Designing a nanobody against a charged helical surface

Lysines, arginines and acidic residues crowd this site, with histidines and small hydrophobic residues between them. The chemical problem is that covering a charge strips away its water, so a binder must offer something in return. The target is a Streptomyces protein of the WXG100 type VII secretion family.

Target: MAASGFDVDTHQLKNEAPKFNRESAALAKAAEKLKHSLDGLGEPWGDDEQGKKFEGVYSPHRTQIERAAHALVKGLESIGKAMKDMADNHEEADRSNASGFTSQGGGVH

Starting nanobody: QVQLVESGGGVVQPGRSLRLSCAASGSISSFNSVGWYRQAPGKQRELVASIYTEDGETNYADSVKGRFTISRDNSKNTMYLQMNSLKPEDTAVYYCYAFNLLLPGRSGDDDFYYWGQGTQVTVSS

This is the structural model for those sequences.
Amino acid sequence: MAASGFDVDTHQLKNEAPKFNRESAALAKAAEKLKHSLDGLGEPWGDDEQGKKFEGVYSPHRTQIERAAHALVKGLESIGKAMKDMADNHEEADRSNASGFTSQGGGVH
Amino acid sequence: QVQLVESGGGVVQPGRSLRLSCAASGSISSFNSVGWYRQAPGKQRELVASIYTEDGETNYADSVKGRFTISRDNSKNTMYLQMNSLKPEDTAVYYCYAFNLLLPGRSGDDDFYYWGQGTQVTVSS
């Protein structure tokens, strides 16, 4: 049995979480650069019968690739956020334990 | 919802300069990129210049490199396009845009873009 959550290292989580956000931003930039390059080319295959046939295959797949990039960007951002939230929650619990006790029915100032 | 408003267009002689501004109603630093497109009569819309907000890298169309400079002022939520050495071929409607791949828009082909209304630039003697 793997003991998930028993070995939480908030230091490592804090160090690794920003890497996911940085990779998310880098992927978003790369995807946008590709989109800009493709937009700038226009329709080099032309408007004849063969060119229209090619576009019928190209355009749906380009859309599919753009949506896949969007999903990856969102996924990487969500992982980074989850790691940061986990680290923050464990630090909050550690501070409460280190301060001794939070009394019932009232706060500690 | 971000609104973008362009200004600074007009009619100028070849070789002169114009500076376009684009004011945003929200924070432009939250987008993946901001920039400018243009569309001349009878032509497809083309990218002119962009800034990638992650690292501030700029990108320019080959036809404007060395003549146009994009910049931004995040404190004013405004971006600028300085257009020097204008040519008749630069005549177009210029649109500012903001792009965010994380927050897709609601309309079809431009799901990730917010667009301004456009400002006309005409270069003729």
């Amino acid at each position: 049995m793997a003991a998930s959550g028993f070995d939480v290292d908030t230091h490592q989580l804090k160090n690794e979480a920003p890497k996911f956000n940085r990779e998310s931003a880098a992927l978003a930039k790369a995807a946008e650069k590709l989109k800009h390059s493709l937009d700038g080319l226009g329709e080099p295959w032309g408007d004849d019968e063969q060119g229209k046939k090619f576009e019928g295959v190209y355009s749906p797949h380009r859309t599919q690739i753009e949506r896949a990039a969007h999903a990856l960007v969102k996924g990487l951002e969500s992982i980074g956020k989850a790691m940061k939230d986990m680290a923050d929650n464990h630090e909050e619990a550690d501070r409460s334990n280190a301060s001794g006790f939070t009394s019932q029915g009232g706060g500690v100032h | 919802q971000v609104q973008l408003v362009e200004s600074g267009g007009g009619v100028v002689q070849p070789g002169r300069s114009l500076r376009l501004s684009c004011a945003a109603s929200g924070s432009i630093s939250s987008f993946n990129s901001v920039g400018w497109y243009r569309q001349a009569p009878g032509k497809q819309r083309e990218l002119v210049a962009s800034i990638y907000t992650e690292d501030g890298e700029t990108n320019y169309a080959d036809s404007v490199k060395g003549r146009f400079t994009i910049s931004r002022d995040n404190s004013k939520n405004t971006m600028y396009l300085q257009m020097n050495s204008l040519k008749p071929e630069d005549t177009a409607v210029y649109y500012c845009y903001a792009f965010n791949l994380l927050l897709p828009g609601r309309s079809g082909d431009d799901d990730f873009y917010y667009w301004g209304q456009g400002t006309q630039v005409t270069v003729s003697s």

Numbering runs sequentially along each chain, not by an antibody scheme. Every structure and outcome here comes from computational prediction, with nothing measured in an assay. The starting nanobody is our first running best.

1. With D55Y and L102D in place, the binder is predicted to underperform the running best. Its CDR2 Asp55 had formed a salt bridge with target Lys29, and CDR3 Leu102 had rested against target Val73, Lys74 and Glu77. The variant has no reliable pose, but losing the bridge or bringing an acid near Glu77 could be costly.

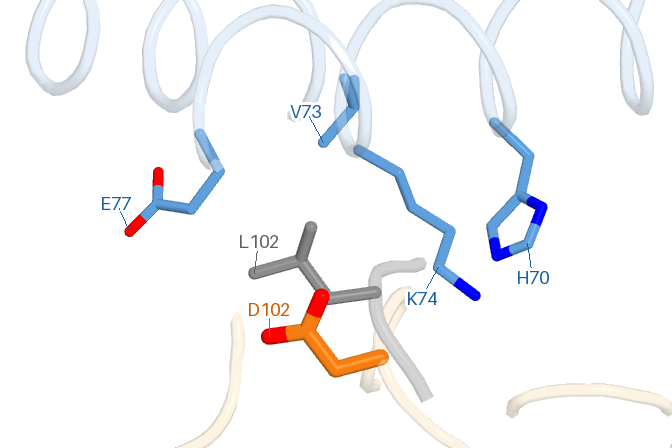
L102D overlaid on the earlier pose near target His70, Val73, Lys74 and Glu77, with the old side chain gray, the new orange and the target blue. Here and below, any dashes link polar atoms that lie close in one sampled model; only those that persist from model to model count as bonds in the text.

2. Here's the deal with F99V and L102S, both in CDR3: predicted binding improves. Val99 keeps phenylalanine's contact with target Glu32, while Ser102 gives up leucine's contacts. The pose shifts, bringing framework Tyr37 to target His36 and Asp39, and framework Gln44 to target Gly42, although binder Leu101 loses a backbone hydrogen bond to target His70. Smaller side chains may permit this reseating. Both changes carry forward.

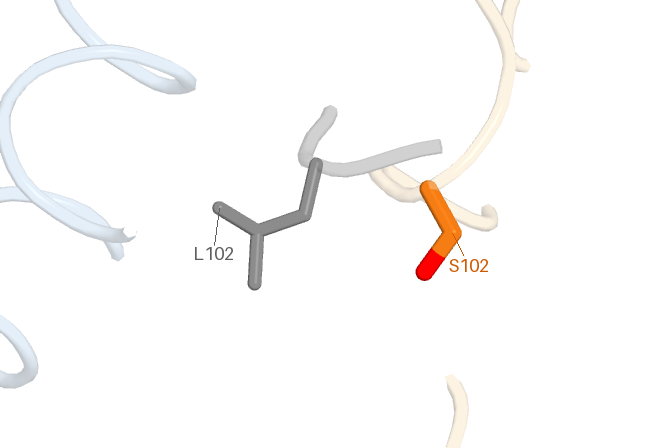
L102S, with the old binder overlaid on the new pose and no target residue close enough to draw.

3. Following E57V, G105Y, S107R and D111V, the target is expected to be bound far worse than by the running best. CDR2 Glu57 had paired with target Lys29 and Lys33, which valine cannot do; the CDR3 positions had only grazed the target. Lost charge pairing is a plausible cause, though no dependable pose emerges.

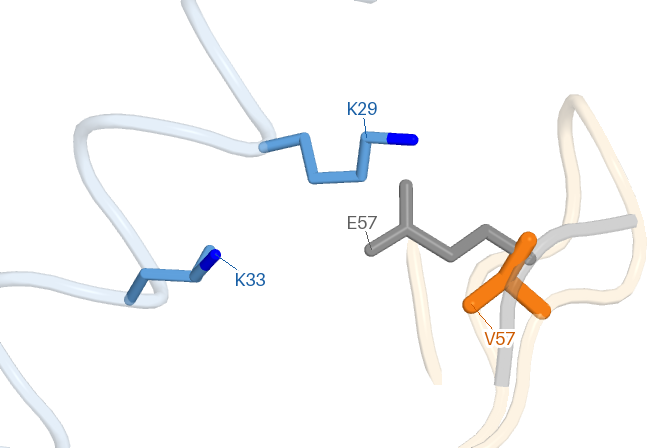
E57V beside target Lys29 and Lys33.

4. With N32R, D55Y, L101W and D110Y, modelled binding falls far below the running best. Binder Asp55 and CDR3 Asp110 had formed salt bridges with target Lys29 and Lys35, Leu101 had touched target Val73, and CDR1 Asn32 had brushed target Glu32. The placement is now uncertain, perhaps because bulky, neutral rings displace those charged partners.

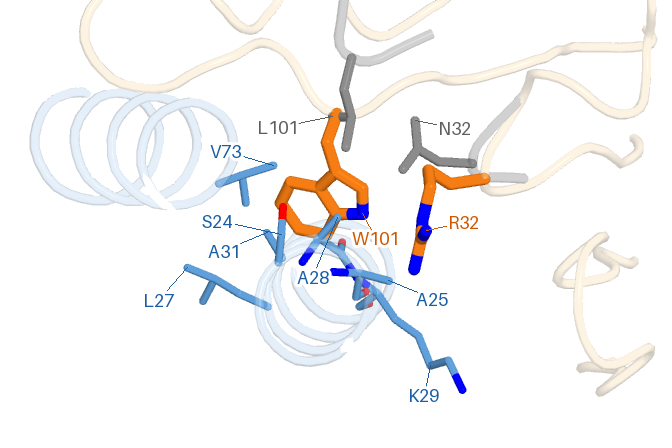
L101W and N32R overlaid on the earlier pose near target Ala28, Lys29 and Val73.

5. For Y52L with D109E, the prediction is much weaker binding. CDR2 Tyr52 had lain across target Lys29, Glu32 and Lys33, and leucine may cover their long side chains less well. CDR3 Asp109 had paired with target Arg62 near the like-charged Asp39 and Glu66; glutamate retains that charge. No trustworthy pose separates the effects.

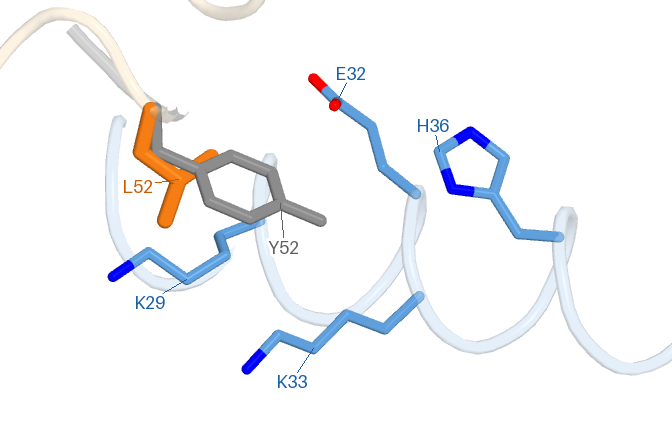
Y52L overlaid on the earlier pose near target Lys29, Glu32, Lys33 and His36.

6. Following S50D, Y97F, D109Y and F112I, the target is predicted to be bound far better. Binder Tyr109 trades the Arg62 bridge and nearby repulsion for broad contact with target Ala31, Glu32, Lys35, Glu66 and His70, plus a backbone hydrogen bond to Glu66. Also in CDR3, Phe97 settles against target His36, and Ile112 keeps target His70 but leaves Lys74. CDR2 Asp50 sits near the like-charged target Glu32, and binder Leu101 regains its backbone bond. Tyr109 looks important, but nothing isolates it. All four carry forward.

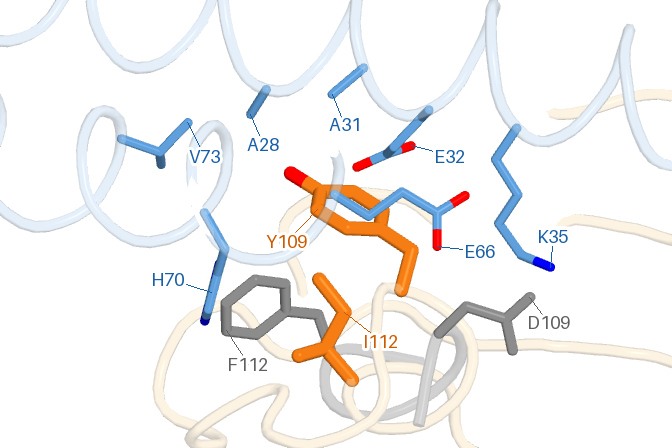
D109Y and F112I among target Ala31, Glu32, Lys35, Glu66 and His70.

7. With N32P, S33G, L101D and D110G, the binder appears in the model to fall far short of the running best. The changes remove the CDR1 side chains that hydrogen-bonded to target Glu32 and the partner of target Lys35. They also put charge where leucine met target Ala28, His70 and Val73. Any could explain the unresolved pose.

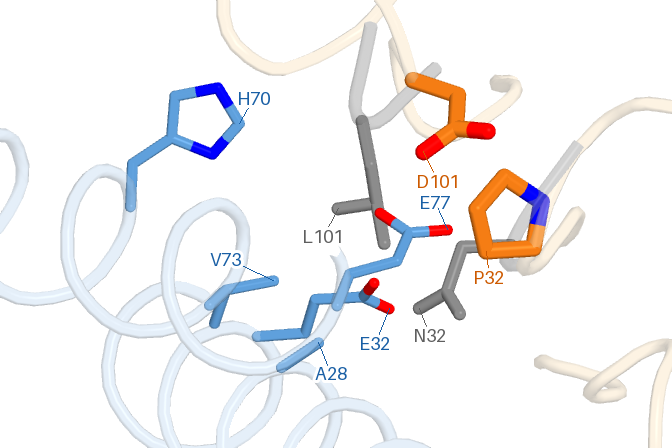
L101D and N32P overlaid on the earlier pose near target Ala28, Glu32, His70 and Val73.

8. As for L101W with D110T, expected binding is far weaker. Tryptophan may be too large for leucine's place by target Ala28 and Val73, and threonine cannot form a salt bridge with target Lys35. Without a reliable pose, both remain suspects.

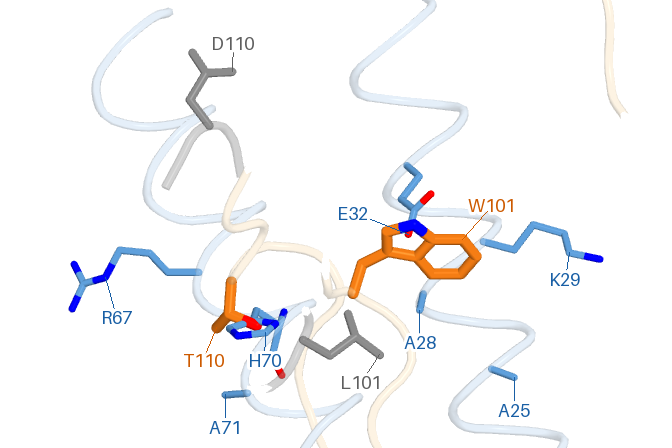
L101W and D110T overlaid on the earlier pose near target Ala28, Glu32 and His70.

9. Following Y52F and N59I in CDR2, the target is predicted to be bound worse. Both new side chains contact target Lys33, but Phe52 lacks tyrosine's hydrogen bond to target Glu32. Target His36 also swaps hydrogen-bond partners, from binder Tyr113 to Tyr37 and Asp50. Added nonpolar contact may not repay the lost hydroxyl.

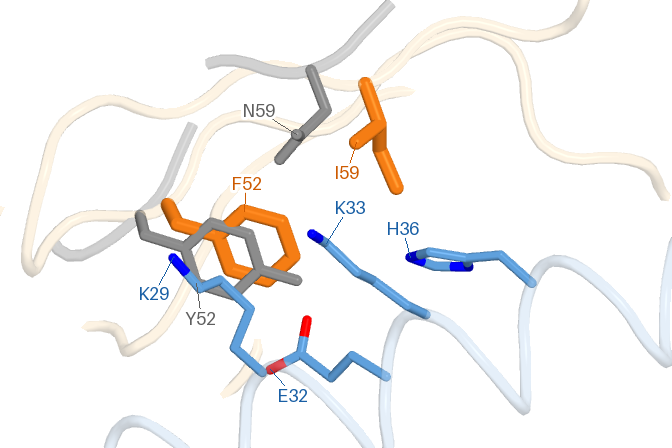
Y52F and N59I beside target Lys29, Glu32, Lys33 and His36.

10. With S33G, F97L, S107L and Y109R, the binder is expected to trail the running best badly. It loses Ser33's hydroxyl at target Glu32 and the rings against target His36 and Lys35; Ser107 had only skimmed target Thr63. Arginine may substitute poorly for tyrosine's flat face, but the model cannot place this variant with confidence.

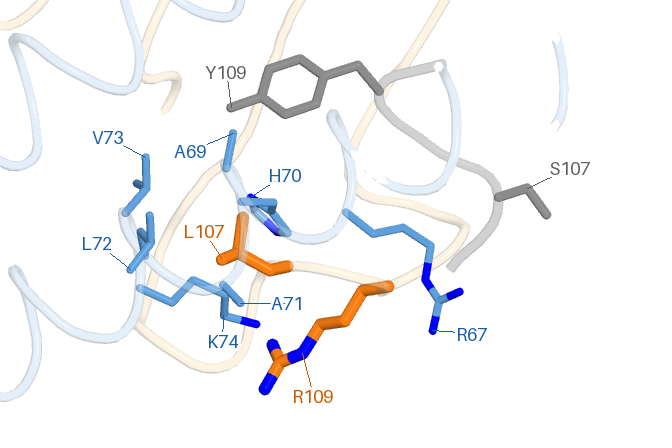
Y109R and S107L overlaid on the earlier pose near target Arg67, His70 and Val73.

11. The verdict on N100D with G105A, both in CDR3, is stronger predicted binding. Ala105 rests against target His70, which glycine had only brushed, and its methyl group may also steady the loop. Position 100 has no lasting target contact before or after, so contacts leave its role unexplained. Both carry forward.

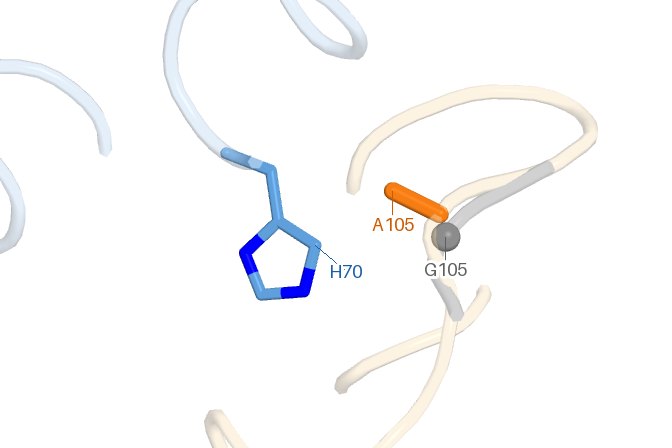
G105A beside target His70.

12. Following L103F, Y109F, D110T and Y113W, all in CDR3, computed binding is far worse. Binder Leu103 had bonded to target His70 through its backbone. The other changes remove Tyr109's hydroxyl, Asp110's bridge to target Lys35 and the Tyr113 hydroxyl at target His36. Lost polar groups may matter, though no convincing pose confirms it.

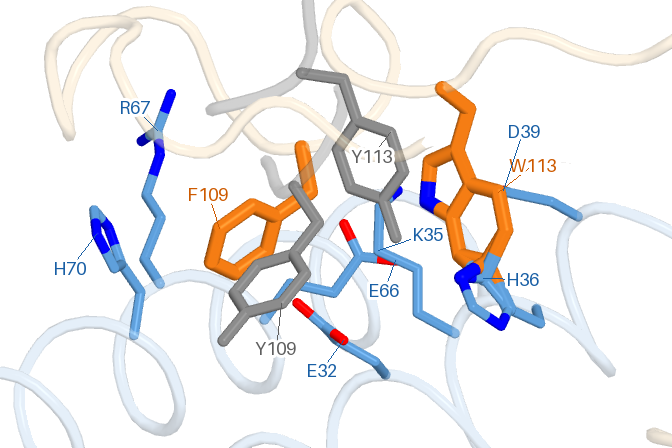
Y109F and Y113W near target Glu32, Lys35, His36 and Glu66.

13. With D55E and G108A, the binder is predicted to underperform by a wide margin. Glu55 keeps the bridge to target Lys29, and CDR3 position 108 remains peripheral. Yet binder Leu101 loses target His70, and binder Glu54 loses target Ala25. Even small additions may unseat the loops.

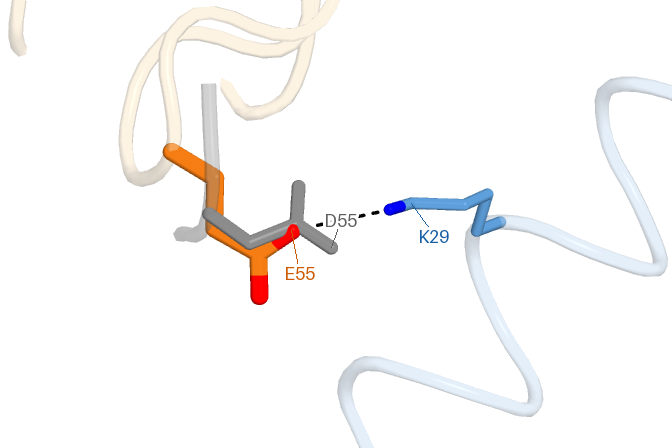
D55E beside target Lys29.

14. For D50S with L103R, predicted binding is about the same, and the running best stays. Ser50 removes a like charge near target Glu32, and Arg103 keeps the backbone bond to target His70, which needs no particular side chain. Lost contacts with target Ala25 and Val73 may offset any benefit.

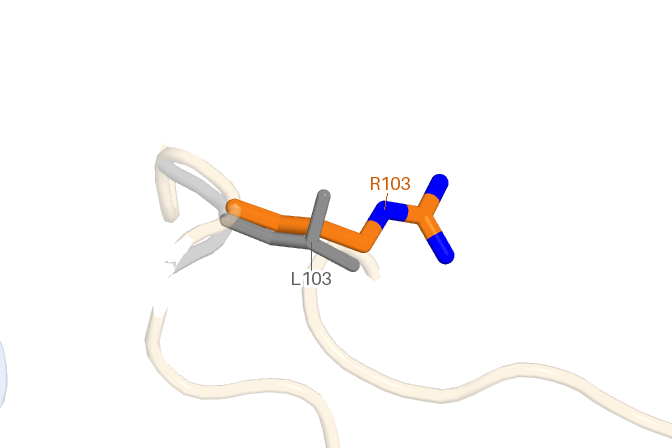
L103R, with no target residue close enough to draw.

15. Following L101F, S102Y, P104R and Y113F, the target is expected to be bound far worse. Larger side chains enter the CDR3 stretch that runs along target His70 and Lys74, and Phe113 cannot hydrogen-bond to target His36. Crowding is possible, though the pose is too uncertain to tell.

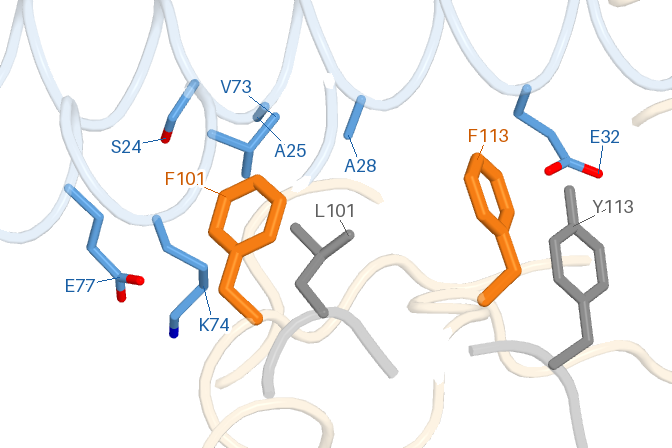
L101F and Y113F near target Ala28, Glu32, Val73 and Lys74.

16. With E54N, V99D, R106S and Y109W, modelled binding falls below the running best. Binder Trp109 extends tyrosine's reach to target Ala28 and Ala69, and Ser106 gains a backbone bond to target Arg67. However, Asp99 puts an acid beside target Glu32, Asn54 loosens from target Ala25, and binder Ser102 loses its backbone bond to target Lys74. Repulsion and loosening may outweigh the larger ring's coverage.

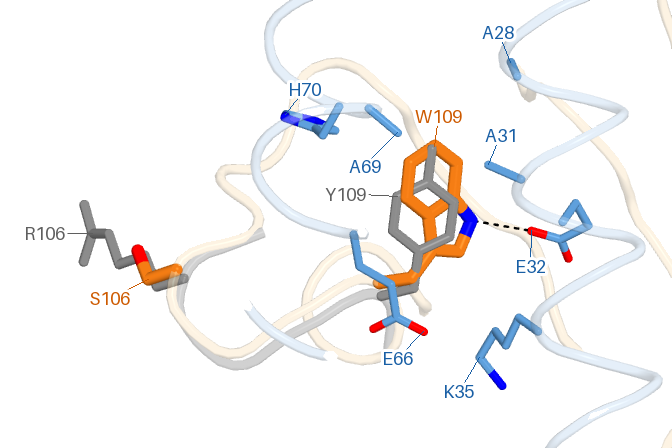
Y109W and R106S near target Ala28, Glu32, Lys35, Glu66 and His70.

17. Here's the deal with Y52R, S102G, A105K and G108D: predicted binding is far weaker. Arginine brings positive charge where tyrosine met target Lys29, and lysine replaces the small methyl against target His70. Gly102 may loosen CDR3, while Asp108 adds an acid where glycine grazed target Glu66. With no settled pose, these remain inferences.

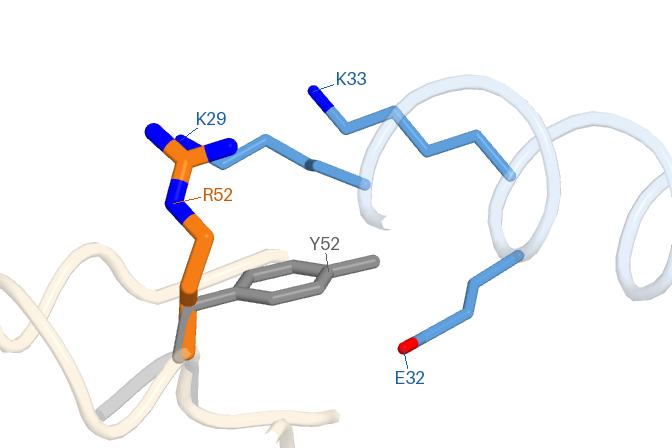
Y52R overlaid on the earlier pose near target Lys29, Glu32 and Lys33.

The overall best comes from trial 11 and carries S50D, Y97F, F99V, N100D, L102S, G105A, D109Y and F112I. It is predicted to bind far better than the start, with moderate confidence in its interface.

Final nanobody: QVQLVESGGGVVQPGRSLRLSCAASGSISSFNSVGWYRQAPGKQRELVADIYTEDGETNYADSVKGRFTISRDNSKNTMYLQMNSLKPEDTAVYYCFAVDLSLPARSGYDDIYYWGQGTQVTVSS

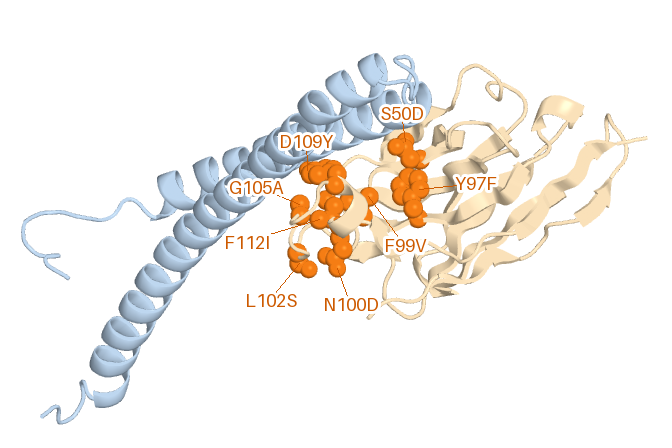
The final complex, with the target pale blue, the binder pale orange and side chains that differ from the start as orange spheres.

What does this target want? Changes came in groups, so single-position preferences are inferred. The predictions favor acids at binder positions 55, 57 and 110, facing target Lys29, Lys33 and Lys35, and small hydrogen-bonding side chains at 32 and 33 for target Glu32. They favor tyrosine at binder positions 52, 109 and 113, where rings can cover long charged side chains, with Phe97 and framework Tyr37 against target His36. Around target His70 and Val73, they favor compact nonpolar groups, namely binder Leu101, Ala105 and Ile112, with backbone hydrogen bonds from positions 101 to 103 and a small serine at 102.

The predictions argue against an aromatic or charged residue at binder position 101, losing the acids that pair with target lysines, and replacing Val99 with an acid beside target Glu32. More contact alone does not ensure better predicted binding.